Researcher: The target is Protein FAM72A.

Target sequence: MSTNNCTFKDRCVSILCCKFCKQVLSSRGMKAVLLADTDIDLYSTDIPPTNTVDFIGRCYFTGIHKCKLKDIACLKCGNIVGYHVIVPCSSCLLSCNNGHFWMFHSQAVYGINRLDSTGVNFLLWGNLPETEECTDEEMLEISAEEYIR

Starting minibinder: PDEEDIRIIERLLEELREKAEGDEDPREVMERLAERLERLEEKGGYDLQIRPAIARLKSMIEDPEEFEEIRPAFFRFMINQISYLLRRLERRQ

Modeller: All structures and binding outcomes here are computed predictions, not measurements.

Researcher: Which way does binding move with the binder mutation L48N?

Modeller: Sharply downward, in the prediction. The binder's Leu48 sits in a loop and rests against the target's Pro49, Thr50, Asp54, Phe55 and Trp102. With asparagine there, no reliable binding arrangement emerges. A polar amide probably suits this partly aromatic patch poorly. The starting design remains the parent.

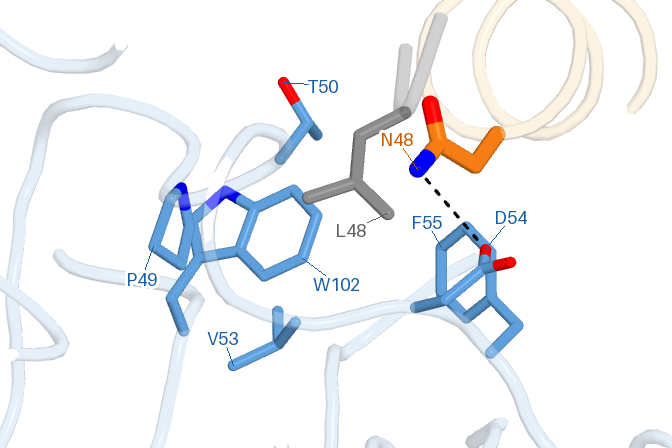
L48N, with the old side chain gray, the new one orange, and target residues including Pro49, Phe55 and Trp102 blue. These views use one predicted model apiece and draw its polar contacts as dashes; some don't hold up in repeat predictions, and the text doesn't count them.

Researcher: Is R56Q+I70D a weaker or stronger partner for the target?

Modeller: Much weaker, as modelled, so it is dropped. The parent's Arg56, in helix 3, hydrogen-bonds to target His84 and the backbone of Val85 and Ile86, while its loop residue Ile70 meets target Ser90, Leu93 and Leu94. The variant cannot be placed with confidence. A charge beside those leucines may be costly, but either mutation could be responsible.

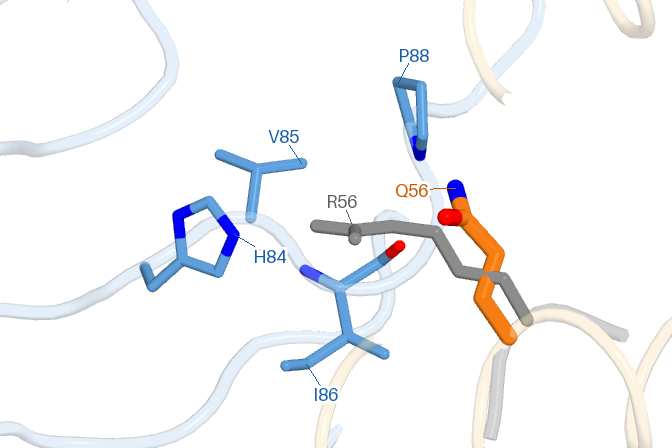
R56Q, overlaid on the parent's pose, with target His84, Val85, Ile86 and Pro88.

Researcher: Would you expect L48S+S59R to destabilise the complex?

Modeller: Yes, severe destabilisation is predicted, and the parent stays. Serine removes most of the binder's nonpolar bulk at 48, while arginine enlarges a helix 3 residue that only grazed target Lys68 and Val87. Without a dependable pose, their separate effects are unclear.

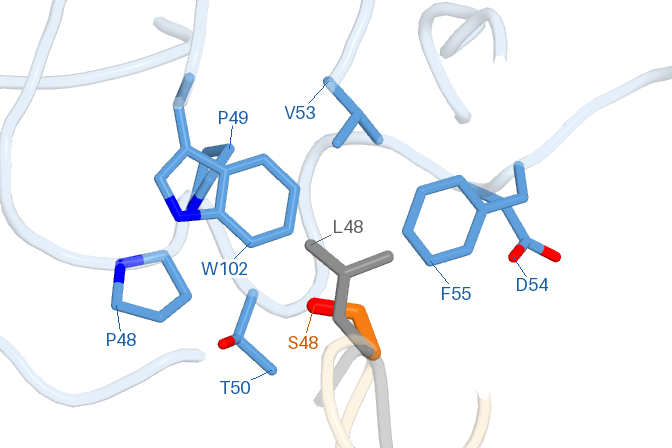
L48S, superimposed on the parent's pose, near target Pro49, Phe55 and Trp102.

Researcher: Is L48I+F77Y an improvement over the parent?

Modeller: No, it is a large predicted step backward and is discarded. The binder's Phe77, in helix 4, lies against target Pro88, Leu93 and Phe101, and the variant's docking is uncertain. Both mutations are conservative, which suggests little tolerance for altered branching at 48, an added hydroxyl at 77, or the combination.

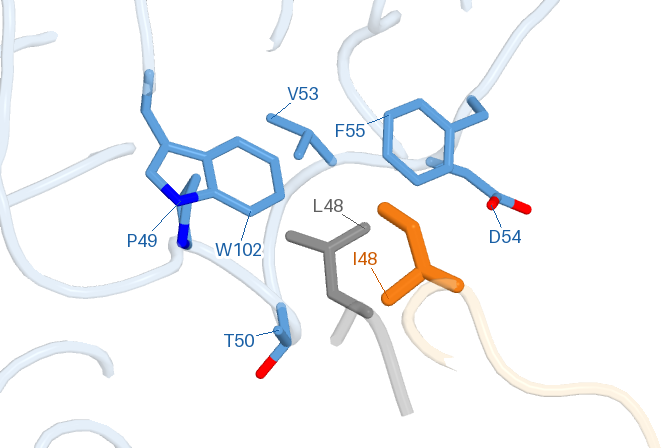
L48I beside target Pro49, Thr50, Phe55 and Trp102.

Researcher: Does R91K make the binder less effective?

Modeller: No, it is computed to be about equally effective, and the parent is kept. The binder's Arg91, in helix 4, forms a salt bridge with target Glu133, whereas lysine touches target Thr135. That particular bridge seems dispensable.

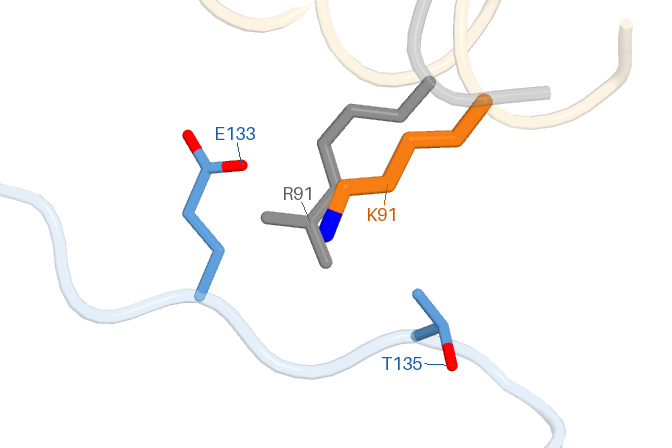
R91K with target Glu133 and Thr135.

Researcher: In which direction does A55S+F74H take binding?

Modeller: Steeply downward, by prediction, so neither mutation is retained. The binder's Ala55, in helix 3, scarcely reaches target Ile86, and its Phe74, in helix 4, covers target Val87, Pro88 and Leu93. The variant finds no convincing fit. Both mutations bring polar groups toward nonpolar surface, a plausible cause.

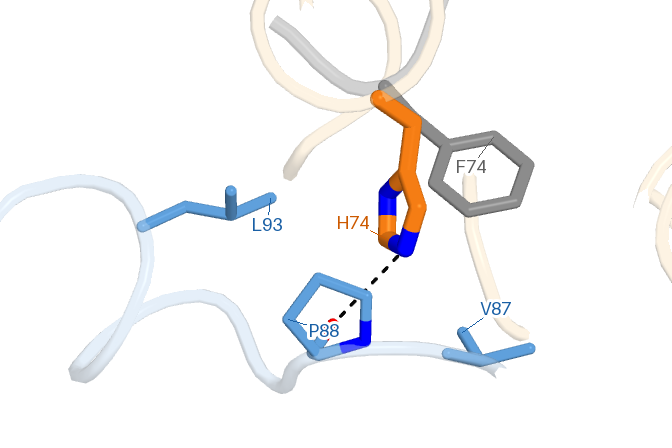
F74H with target Val87, Pro88 and Leu93.

Researcher: Does L48F+F74I make a weaker or stronger partner?

Modeller: Far weaker, it appears from the prediction, and the parent stands. Both binder positions stay hydrophobic, yet their contacts around target Phe55 and Val87 give way to an uncertain pose. Shape probably matters as well as oiliness, though neither mutation is isolated.

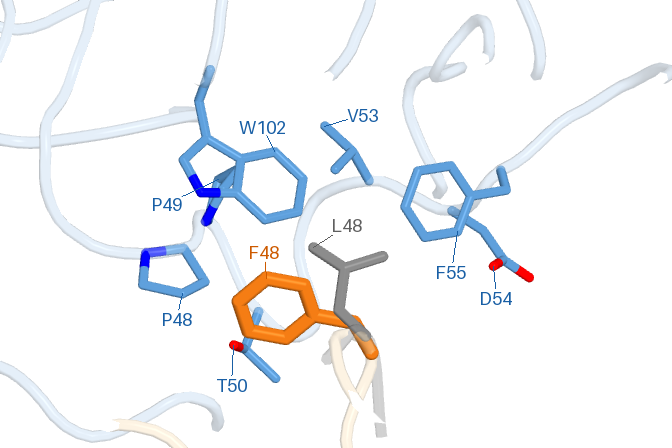
L48F, laid onto the parent's pose, near target Pro49, Phe55 and Trp102.

Researcher: Would you expect A55L to destabilise the complex?

Modeller: No, the complex is predicted to be greatly stabilised. Where the binder's alanine only skimmed target Ile86, leucine packs against both that residue and target Lys70. It probably fills spare room beside the isoleucine and the lysine's hydrocarbon stem. Binder Arg51 also gains contact with target Phe55, although some packing on target Asp54 and Leu94 is lost. This variant becomes the parent.

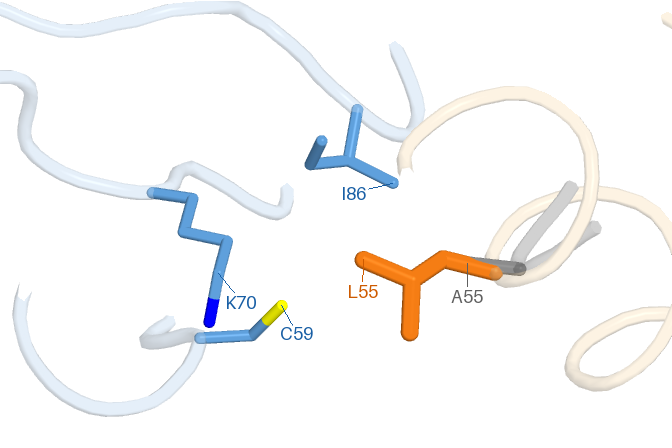
A55L with target Cys59, Lys70 and Ile86.

Researcher: Does L48R+F67M improve on that parent?

Modeller: No, it is a major setback in modelled binding and is left behind. At binder position 48, arginine abandons target Phe55 and Trp102 for Thr50 and Leu75. The binder's loop residue Phe67 leaned on target Val87, but methionine makes no lasting contact. The whole pose shifts, perhaps because a long, charged side chain fits poorly where leucine sat.

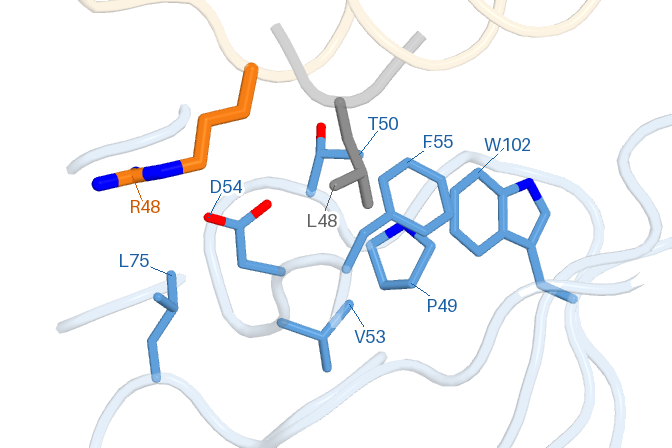
L48R with target Thr50, Phe55, Leu75 and Trp102.

Researcher: Does I70Y+F74L render the binder less effective?

Modeller: No, more effective, according to the prediction. The binder's Tyr70 keeps isoleucine's contacts with target Ser90 and Leu93, adds Cys89, and hydrogen-bonds to the Pro88 backbone. Binder Leu74 holds target Val87 and Pro88 and also reaches Leu93. Tyrosine offers both a packing surface and a hydrogen-bond donor, which may help, but the credit belongs to the pair. Both carry forward.

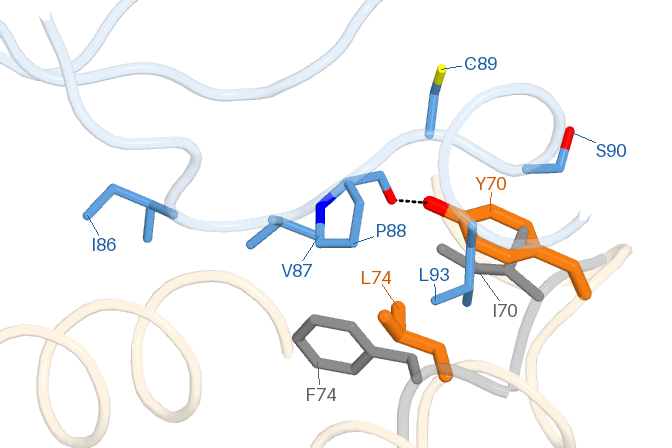
I70Y+F74L with target Val87, Pro88, Cys89, Ser90 and Leu93.

Researcher: Which way does binding go with R56L+Y84R?

Modeller: Upward, as computed, making this the new parent. Binder position 56 trades hydrogen bonds to target His84 and the Ile86 backbone for packing on Val87. In helix 4, binder position 84 loses its hydrogen bond to target Glu132 and only brushes Glu133, while binder Arg88 gains a salt bridge to that same Glu133. Hydrogen bonds must repay the cost of shedding water, so nonpolar packing may be the better bargain, though the new bridge could also contribute.

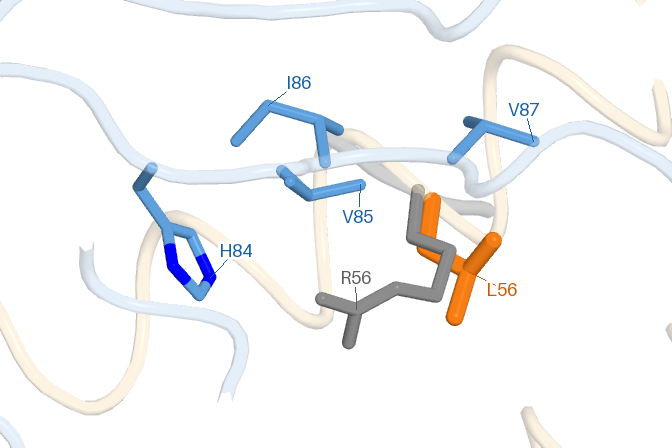
R56L with target His84, Val85, Ile86 and Val87.

Researcher: Is R84I a weaker or stronger partner?

Modeller: Apparently neither, in the prediction, so the binder keeps Arg84. Arginine hardly engages target Glu133, and isoleucine has no consistent partner, suggesting that neither adds much to the interface.

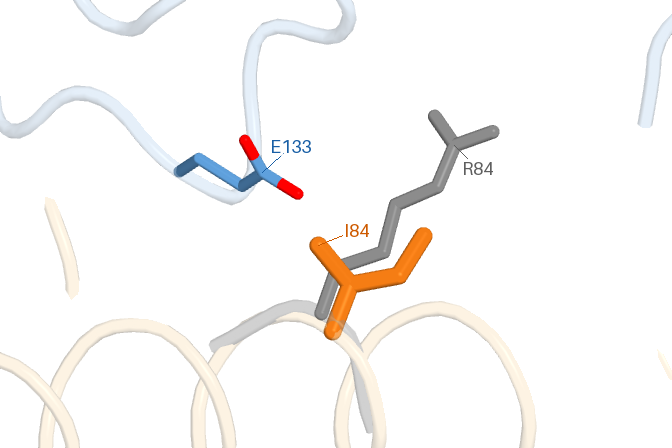
R84I with target Glu133.

Researcher: Should L48M+L56E destabilise the complex?

Modeller: Yes, lower stability is expected, and the parent is unchanged. Binder Met48 retains target Asp54, Phe55 and Trp102 but exchanges Pro49 and Thr50 for Val53. Binder Glu56 still meets target Val87, now setting a charge against a nonpolar side chain. Either that mismatch or methionine's greater flexibility could explain the decline.

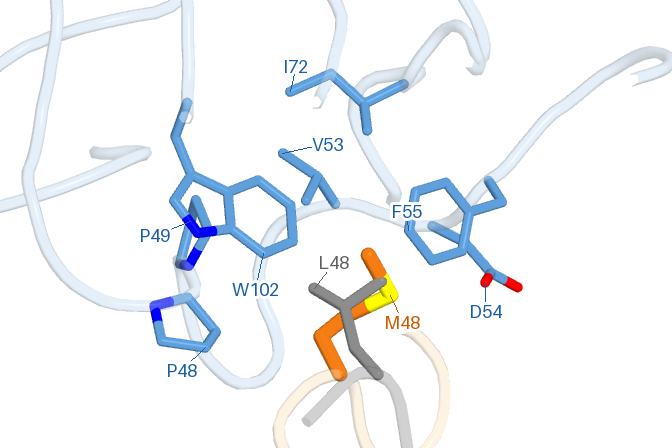
L48M with target Pro49, Val53, Asp54, Phe55 and Trp102.

Researcher: Is Y46F+F67L an improvement?

Modeller: No, predicted binding takes a step backward, so it is set aside. The binder's loop residue Tyr46 hydrogen-bonds to target Asp54, and phenylalanine, lacking the hydroxyl, loses steady contact. The smaller Leu67 of the binder only just reaches target Val87. The bridge from binder Arg88 to target Glu133 also disappears, and any of these losses may matter.

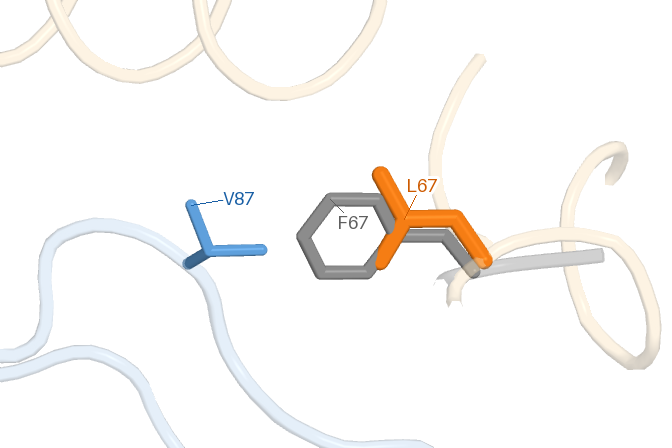
F67L with target Val87.

Researcher: Does E66M leave the binder less effective?

Modeller: No, about equally effective as modelled, and it is not adopted. The binder's loop residue Glu66 makes glancing contact with target Phe61, whereas methionine settles against it. That looks like a better chemical match, so the contacts do not explain the flat result.

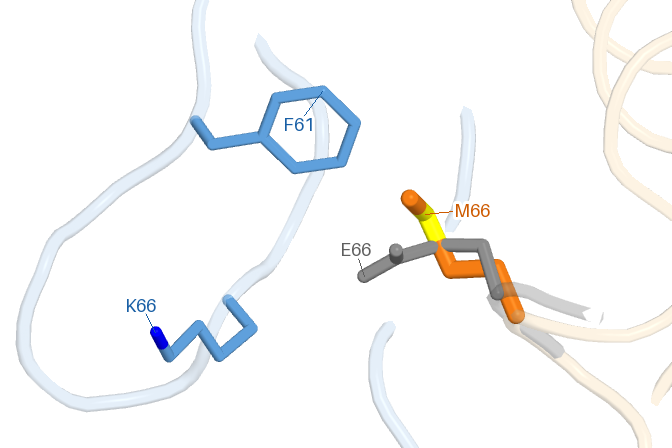
E66M with target Phe61 and Lys66.

Researcher: Does A73E move binding in either direction?

Modeller: No clear change is predicted, so the parent stays. The binder's Ala73, in helix 4, lightly touches target Leu93 and Leu94. Glutamate packs against Leu94, but binder Arg88 loses its salt bridge to target Glu133. The effects may cancel, or both may be small.

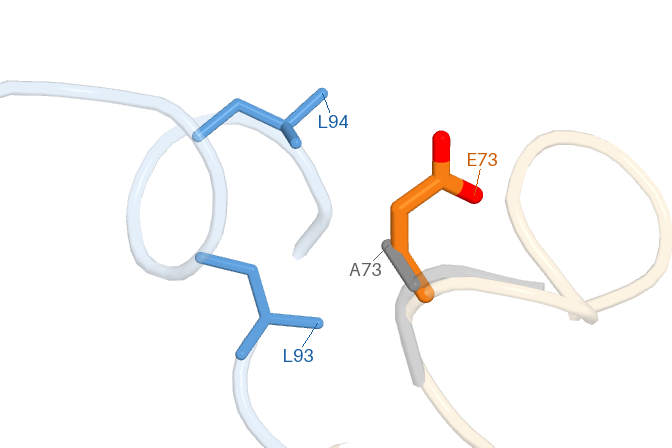
A73E with target Leu93 and Leu94.

Researcher: Which design comes out best overall?

Modeller: The one carrying A55L+R56L+I70Y+F74L+Y84R. It has a confidently modelled interface and is predicted to bind far better than the start.

Final sequence: PDEEDIRIIERLLEELREKAEGDEDPREVMERLAERLERLEEKGGYDLQIRPAILLLKSMIEDPEEFEEYRPALFRFMINQISRLLRRLERRQ

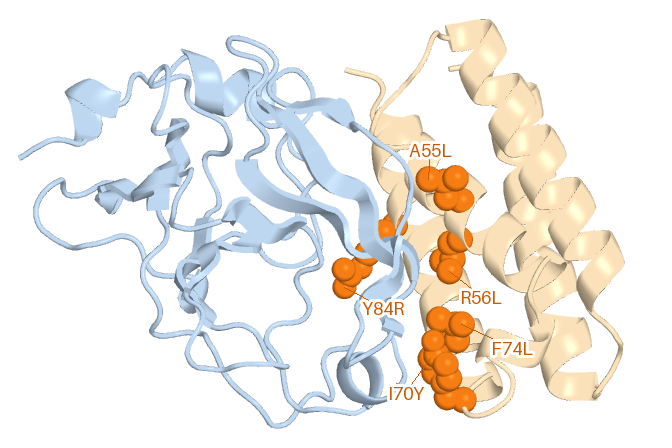
The final complex, with the target pale blue, the binder pale orange, and side chains that differ from the start as orange spheres.

Researcher: What does this target want from a binder?

Modeller: The predictions favor well-fitted nonpolar side chains. Binder Leu48 and Pro52 cover target Phe55 and Trp102, and binder Leu55, the only gain traced to a single mutation, reaches target Lys70 and Ile86. The binder's Leu56, Phe67, Tyr70, Leu74 and Phe77 together cover the target's Val87, Pro88 and Leu93 surface.

Polar links accompany that packing: binder Tyr46 to target Asp54, binder Ser59 to target Lys68, binder Tyr70 to the target's Pro88 backbone, and binder Arg88 to target Glu133. Binder positions 66, 73, 84 and 91 tolerate the single mutations tried.

Above all, the predictions favor keeping the binder's Leu48, since every variant replacing it fares worse. With less certainty, because the mutations come in pairs, they argue against acidic residues at binder positions 56 and 70, added polarity at 55, 74 and 77, and trimming Tyr46 or Phe67.